The starting design is a 64-residue, three-helix minibinder lying against a largely helical face of a VapC family toxin from a Devosia sp. type II toxin-antitoxin system.

Target: MIVVDASVALQWIAPEADGQSEAESVLVVRDLHAPDLLLVEVANALRKKVALGEVKEDQAFAGLRRIGEVLNVATVTADLSYRALELAIEIGHPVYDCVYLALAESLDATIATRDIELTKRFARAGYAHRLEALPVGGTSS

Starting binder: MSDEEIFARVEEFLREMAKSREEHPGLSDEEYEEYRKRKVVEKAASLGLTLPEFYRQVREVFTQ

Computed backbone of the complex, before any changes:
């Protein structure tokens, strides 16, 4: 099982560079999970890309729908939010990113992310075993 | 098979795979991931596509 974040999912809809989007495309064969928070984060990123003329409106809506169709989307429950808060206090890191770590913990899964700073923080905090190695060509978001 | 039909078949496959975990409650997580890999290989072959070509079609579905 893999938990994906917005940095990975956004590359499916609006790839930034050749090869990087191809690298993420192979994740479709995995059992993919995300918190419902992911959908809001992706929607916000798509709004920005539409405003910049990088993505068309119909492409943004279709892409968001398709992400919801390929991911097992989990509701962020009170219990998940409570665990995310515990992790955020322990690590000294924003709670929104710790929702992904809490979900991965609950599923005994790893996190696929393009966010290098997130990866470094979680690894230093003792959660390196929860980090999925992405194919070469990752970038910071 | 036309390009339009390939696109539709790939889109339908992605929707089916999103629901398939519930249809296989007896599989372990590892067995289910192996099942998914087998289904991808079978679908690509049925469409006359290599795996790289299949992954490009997945990208086409997401970027339309």
């Amino acid at each position: 099982m893999i938990v994906v974040d917005a940095s990975v999912a956004l590359q499916w809809i609006a790839p930034e560079a050749d090869g990087q989007s191809e690298a993420e495309s192979v994740l479709v064969v995995r059992d993919l999970h995300a918190p419902d928070l992911l959908l809001v984060e992706v929607a916000n990123a798509l709004r920005k890309k539409v405003a910049l003329g990088e993505v068309k409106e119909d492409q943004a809506f279709a892409g968001l729908r398709r992400i919801g169709e390929v991911l097992n989307v989990a509701t962020v429950t009170a219990d998940l939010s409570y665990r995310a808060l515990e992790l955020a206090i322990e690590i000294g890191h924003p709670v929104y990113d710790c929702v992904y770590l809490a979900l991965a913990e609950s599923l005994d899964a790893t996190i696929a992310t393009r966010d290098i700073e997130l990866t470094k923080r979680f690894a230093r905090a003792g959660y390196a075993h929860r980090l999925e190695a992405l194919p070469v060509g990752g970038t910071s978001s | 098979m036309s390009d339009e039909e390939i696109f539709a078949r790939v889109e339908e496959f992605l929707r089916e795979m999103a629901k398939s975990r519930e249809e296989h409650p007896g599989l372990s997580d590892e067995e289910y991931e192996e099942y998914r890999k087998r289904k991808v290989v079978e679908k690509a072959a049925s469409l006359g596509l290599t795996l790289p070509e299949f992954y490009r079609q997945v990208r086409e579905v997401f970027t339309q």

On binder helix 1, Glu11 forms salt bridges with target Arg65 and Arg66. On helix 2, Glu33 and Arg36 hold the target stretch from Val28 to Asp31. Helix 3 sets Phe62 among target Trp12, Arg66, Ile67 and Val70. All structures, and all verdicts on binding, are computed rather than measured. Each trial mutates the incumbent, the best binder so far.

If leucine 14 to tyrosine and arginine 15 to lysine are introduced, predicted binding stays about the same. The pose shifts: Tyr14 lies against target Arg30 with a backbone hydrogen bond, and Lys15 grazes that residue. The new arrangement brings no net advantage, so the incumbent stays.

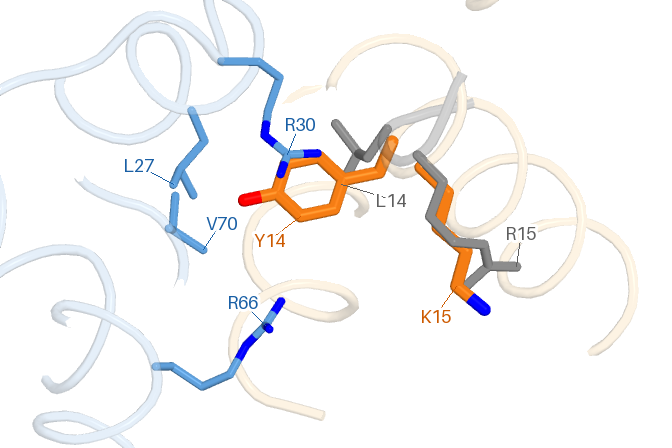
Leucine 14 to tyrosine and arginine 15 to lysine, with the old binder laid onto the new pose, old side chains gray, new ones orange, and target Leu27, Arg30, Arg66 and Val70 blue. Throughout, dashed lines are the polar contacts of just the one model drawn; the description keeps to bonds found in a majority of the models.

Upon mutating leucine 14 to alanine and valine 40 to isoleucine, the complex is predicted to form far less readily. In the incumbent, Leu14 brushes target Val28 and Val70, and Val40 rests on target Val29. The variant cannot be placed reliably, leaving the cause open.

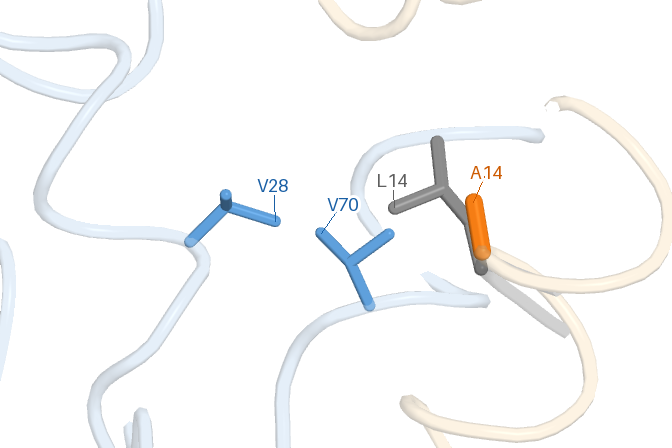
Leucine 14 to alanine, overlaid on the earlier pose, with target Val28 and Val70.

Here arginine 36 to tyrosine and phenylalanine 62 to arginine are examined. Predicted binding is diminished. No dependable pose emerges, but tyrosine probably cannot reproduce Arg36's hydrogen bonds to the target backbone, and Arg62 would bring charge into a mostly hydrophobic patch.

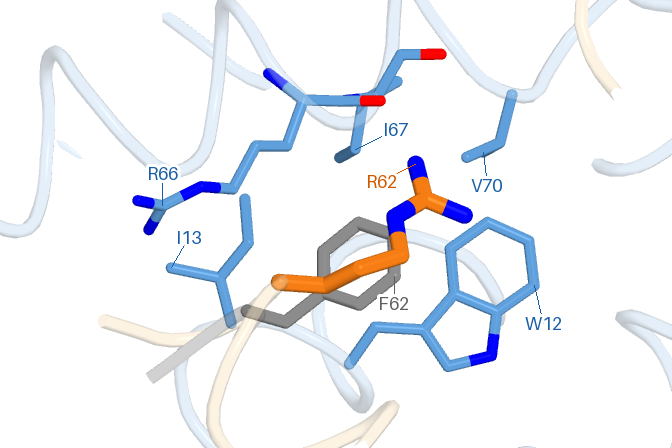
Phenylalanine 62 to arginine, overlaid on the earlier pose, with target Trp12, Arg66 and Ile67.

In this binder, alanine 18 to methionine with glutamate 33 to arginine reduces predicted binding. The geometry is uncertain, though the charge reversal would forfeit the salt bridge to target Arg30, and methionine may crowd target Val70.

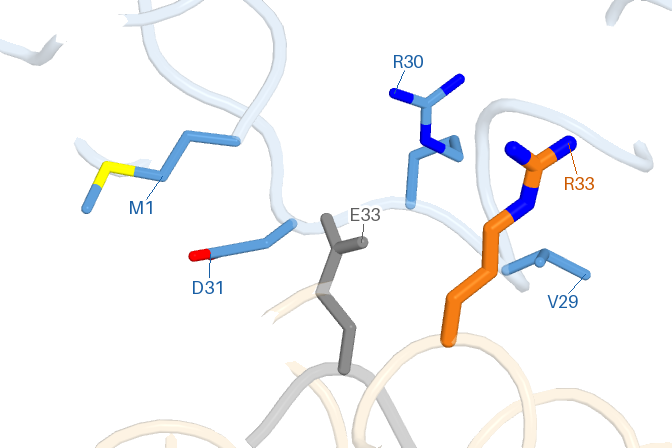
Glutamate 33 to arginine, with target Val29, Arg30 and Asp31.

Modeling suggests that, with arginine 15 to glutamine and arginine 21 to tyrosine, the binder loses much of its affinity. The incumbent's Arg15 leans on target Glu69, while its Arg21 only skims target Asp31. Those modest contacts do not explain the drop, and the variant has no trustworthy pose.

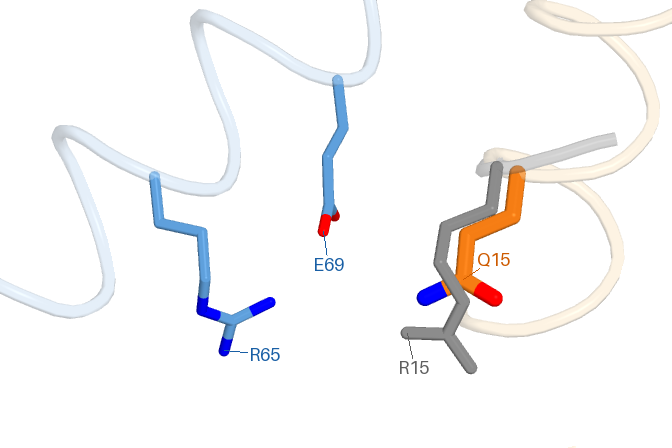
Arginine 15 to glutamine, overlaid on the earlier pose, with target Arg65 and Glu69.

If arginine 21 to glutamine and glutamine 64 to leucine are introduced, binding is expected to weaken. Both original residues are peripheral, with binder Gln64 just reaching target Gln59, Ala62 and Arg66. With the variant's placement unresolved, the contacts offer no explanation.

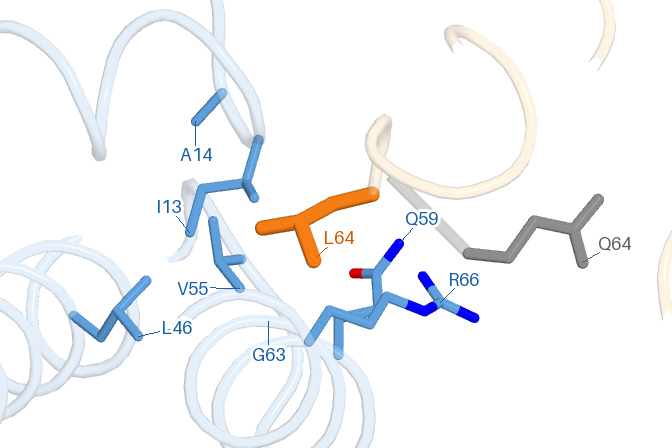
Glutamine 64 to leucine, with target Ile13, Gln59 and Arg66.

Upon mutating glutamate 33 to aspartate and glutamine 64 to arginine, the modeled complex forms less readily. Asp33 keeps the salt bridge to target Arg30 but loses glutamate's packing and its hydrogen bond to the target Asp31 backbone. Arg64 merely grazes target Arg66. Either shorter reach or like charges could contribute.

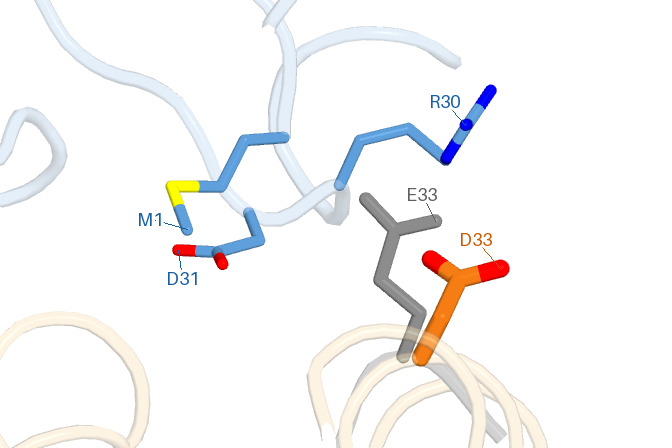
Glutamate 33 to aspartate, with target Met1, Arg30 and Asp31.

The next trial examines arginine 15 to lysine and alanine 18 to glutamate. Computed binding is diminished. There is no reliable pose, but Glu18 would put a carboxylate against hydrophobic target Val70 and near target Glu69, plausibly a poor match.

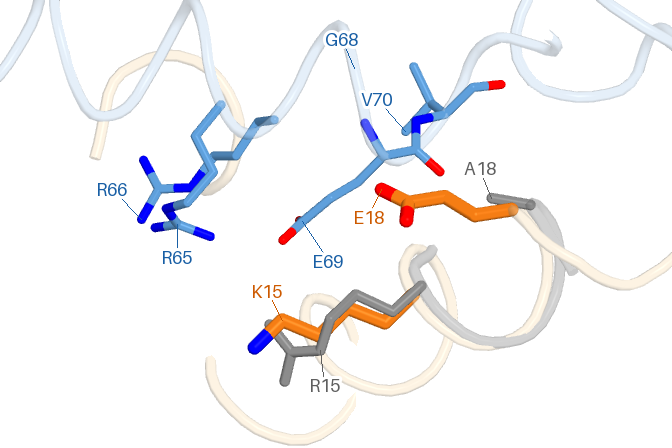
Alanine 18 to glutamate and arginine 15 to lysine, overlaid on the earlier pose, with target Arg65, Glu69 and Val70.

Valine 40 to phenylalanine with glutamine 64 to tryptophan sharply reduces predicted binding. A ring may be too bulky where binder Val40 meets target Val29, but without a credible pose its effect cannot be separated from that of the terminal tryptophan.

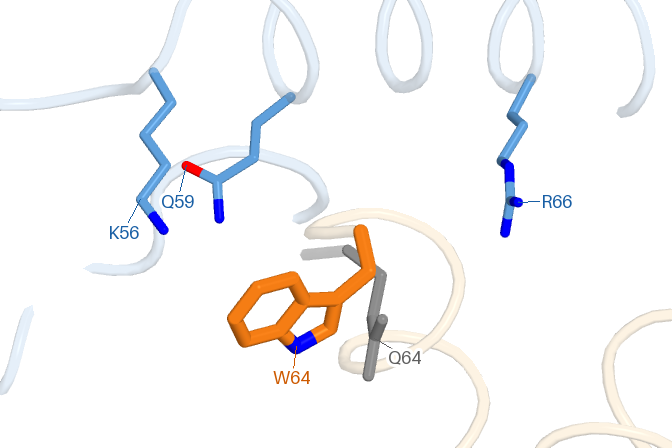
Glutamine 64 to tryptophan, with target Lys56, Gln59 and Arg66.

Modeling suggests that leucine 14 to phenylalanine with tyrosine 55 to glutamate costs a great deal of affinity. Binder Tyr55 covers target Val26 and Val29, a nonpolar surface that glutamate would presumably suit poorly. How the variant sits is unclear.

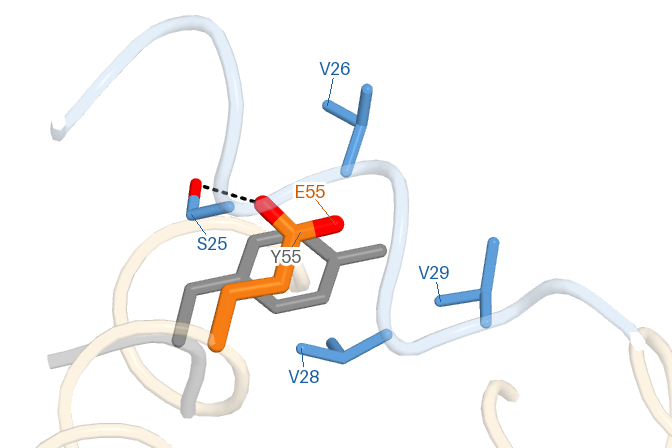
Tyrosine 55 to glutamate, with target Ser25, Val26 and Val29.

If valine 40 to isoleucine and arginine 59 to histidine are introduced, predicted binding weakens greatly. The original side chains touch target Val29 and Pro15, respectively, and the variant finds no convincing placement. Every enlargement of Val40 has fared badly, hinting at limited room, though always alongside another mutation.

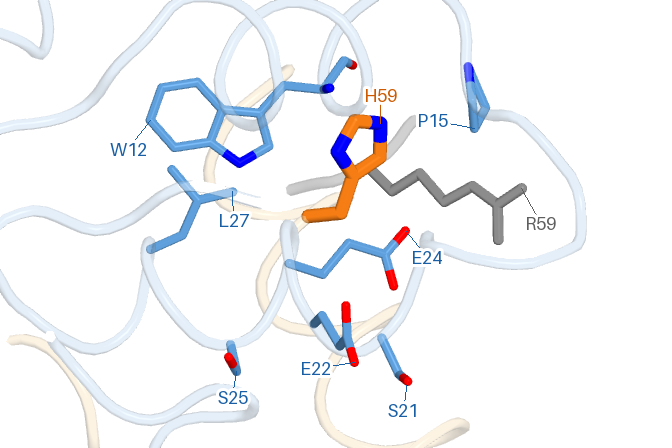
Arginine 59 to histidine, with target Trp12, Pro15 and Glu24.

Upon mutating alanine 18 to valine and phenylalanine 62 to methionine, the complex is predicted to form more readily. Val18 keeps target Val70 and adds packing and a backbone hydrogen bond with target Asn72. Met62 retains target Trp12, Arg66 and Val70, exchanging Ile67 for Leu27. A slightly larger residue and a flexible one may fit better together, although helix 2 gives up some hydrogen bonding. Both mutations carry forward.

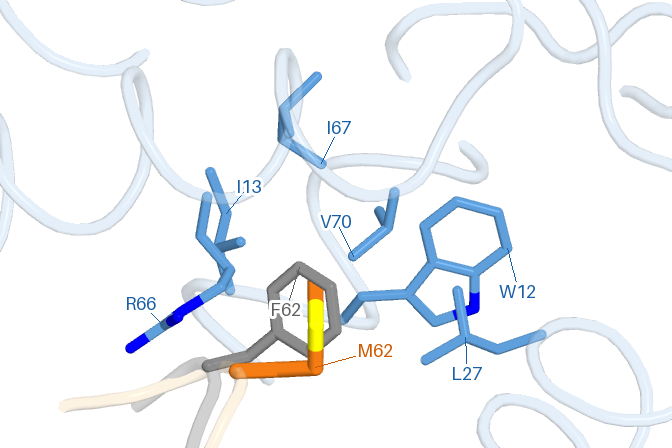
Phenylalanine 62 to methionine, with target Trp12, Leu27, Arg66 and Val70.

Here leucine 14 to glycine and lysine 19 to leucine are examined. Predicted binding is greatly diminished. The pose is uncertain, but leucine's side chain cannot replace Lys19's hydrogen bond to target Asn72, and glycine may destabilize helix 1.

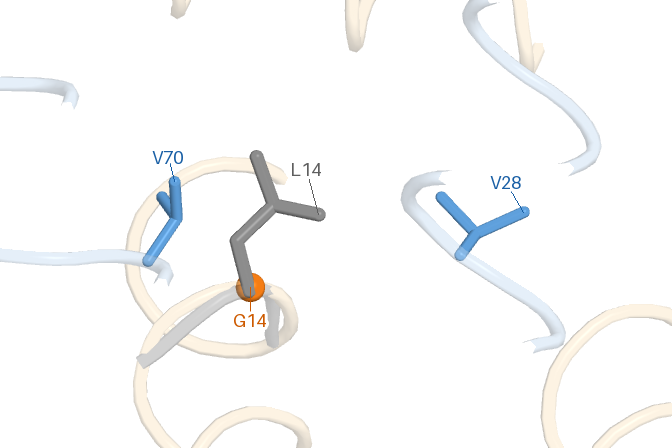
Leucine 14 to glycine, overlaid on the earlier pose, with target Val28 and Val70.

In this binder, arginine 15 to leucine with glutamate 33 to glutamine boosts predicted binding. Leu15 settles against target Glu69 and removes a positive charge near target Arg66, probably easing repulsion. Gln33 keeps the contact with target Val29 while adding packing and a hydrogen bond to target Arg30. Elsewhere, binder Asp29 and Arg59 gain hydrogen bonds to the target backbone. This becomes the incumbent.

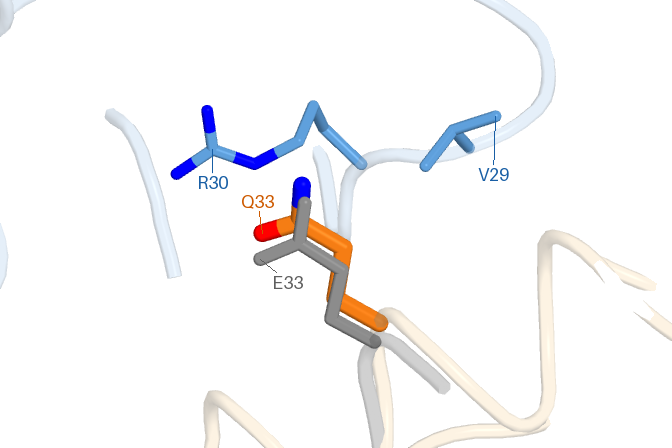
Glutamate 33 to glutamine, with target Val29 and Arg30.

Modeling suggests that, with leucine 15 to arginine and arginine 36 to methionine, the binder loses affinity heavily. The restored Arg15 finds no lasting partner. Met36 still touches target Val29 but gives up the hydrogen bonds to the backbone of target Val28 and Arg30. Binder Lys19 and Gln33 also lose hydrogen bonds, suggesting a wider loosening.

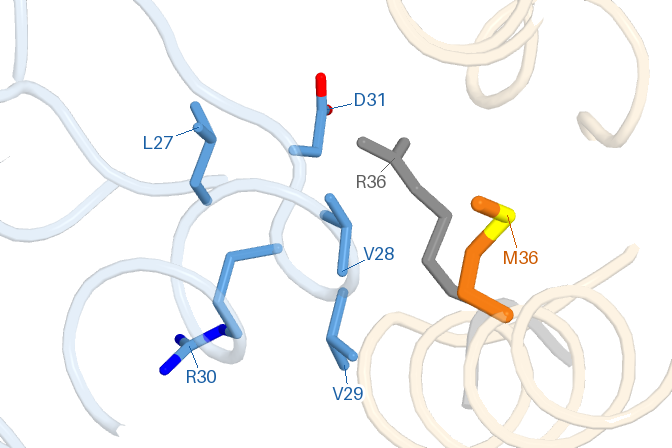
Arginine 36 to methionine, with target Val28, Val29 and Arg30.

If valine 18 to histidine and lysine 37 to phenylalanine are introduced, binding is expected to weaken greatly. The incumbent's Val18 sits on target Val70 and its Lys37 on target Val29. Rings may fit these sites poorly, though there is no firm pose to check.

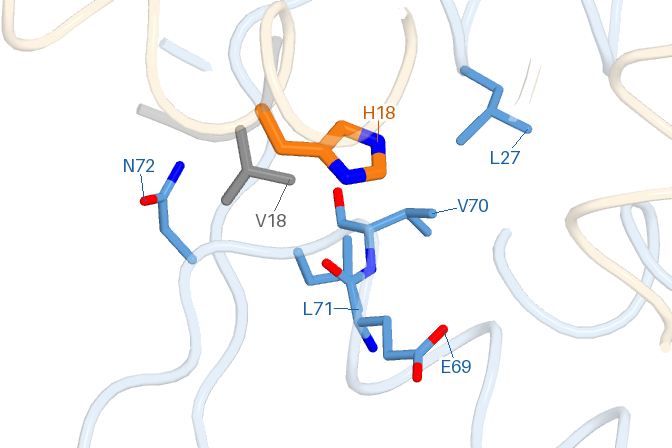
Valine 18 to histidine, overlaid on the earlier pose, with target Val70 and Asn72.

Upon mutating methionine 17 to arginine and arginine 36 to methionine, the modeled complex forms more readily. Where Met17 has no consistent contact, Arg17 lies along target Val28 and hydrogen-bonds to the backbone of target Leu27, Arg30 and Val70. Met36 again keeps only target Val29, and Gln33 loses its hydrogen bond. Since Met36 fares badly when paired with Arg15, Arg17 plausibly compensates here by taking over as donor to the target's carbonyls. Both mutations are kept.

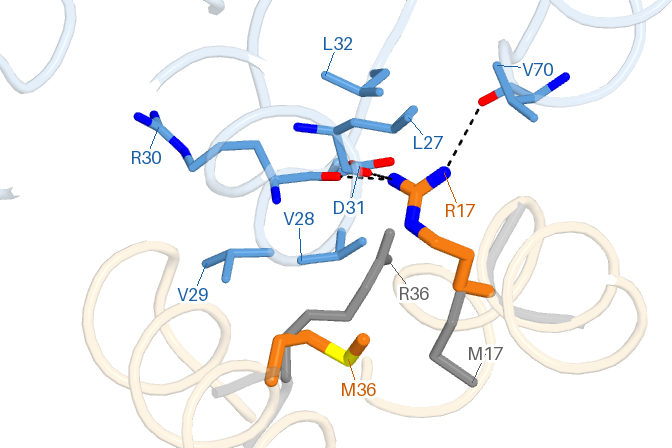
Arginine 36 to methionine and methionine 17 to arginine, with target Leu27, Val28, Val29, Arg30 and Val70.

Here arginine 21 to histidine and tyrosine 55 to serine are examined. Predicted binding is diminished. His21 stays against target Asp31 and adds a hydrogen bond. Ser55 trades tyrosine's packing on target Glu24 and Ser25 for a hydrogen bond to that glutamate, which also loses contact with binder Val58. The new bonds apparently do not repay the lost packing, and the incumbent stands.

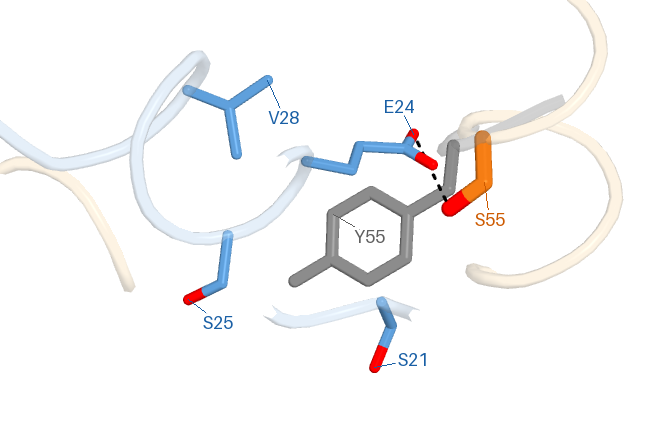
Tyrosine 55 to serine, with target Glu24, Ser25 and Val28.

The best design overall carries Leu15, Arg17, Val18, Gln33, Met36 and Met62. It is predicted to bind far better than the start, with a confidently modeled interface.

Final binder: MSDEEIFARVEEFLLERVKSREEHPGLSDEEYQEYMKRKVVEKAASLGLTLPEFYRQVREVMTQ

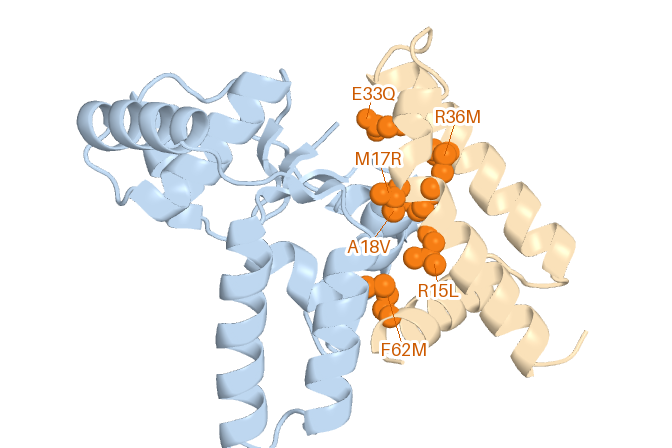
The whole final complex, target pale blue and binder pale orange, with side chains that differ from the start as orange spheres.

Against this target, the predictions favor hydrophobic packing combined with hydrogen bonds to exposed backbone, though paired mutations leave individual contributions inferred. Binder position 62 suits a nonpolar side chain such as methionine, nestled among target Trp12, Ile13, Leu27, Ile67 and Val70. Positions 18 and 40 suit compact valines against target Val70 and Val28, and position 55 a broad ring over target Glu24 and Ser25. An arginine should reach the backbone around target Leu27 to Arg30, preferably from position 17, with methionine at 36. Around this core, the models favor uncharged Leu15 and Gln33 on the binder, and retain its Glu11 against target Arg66 and its Lys19 against target Asn72.

The predictions argue against charge at binder positions 18 and 62, added bulk at 40, very small residues at 14, aspartate or arginine at 33, and giving up the ring at 55 for a small polar contact.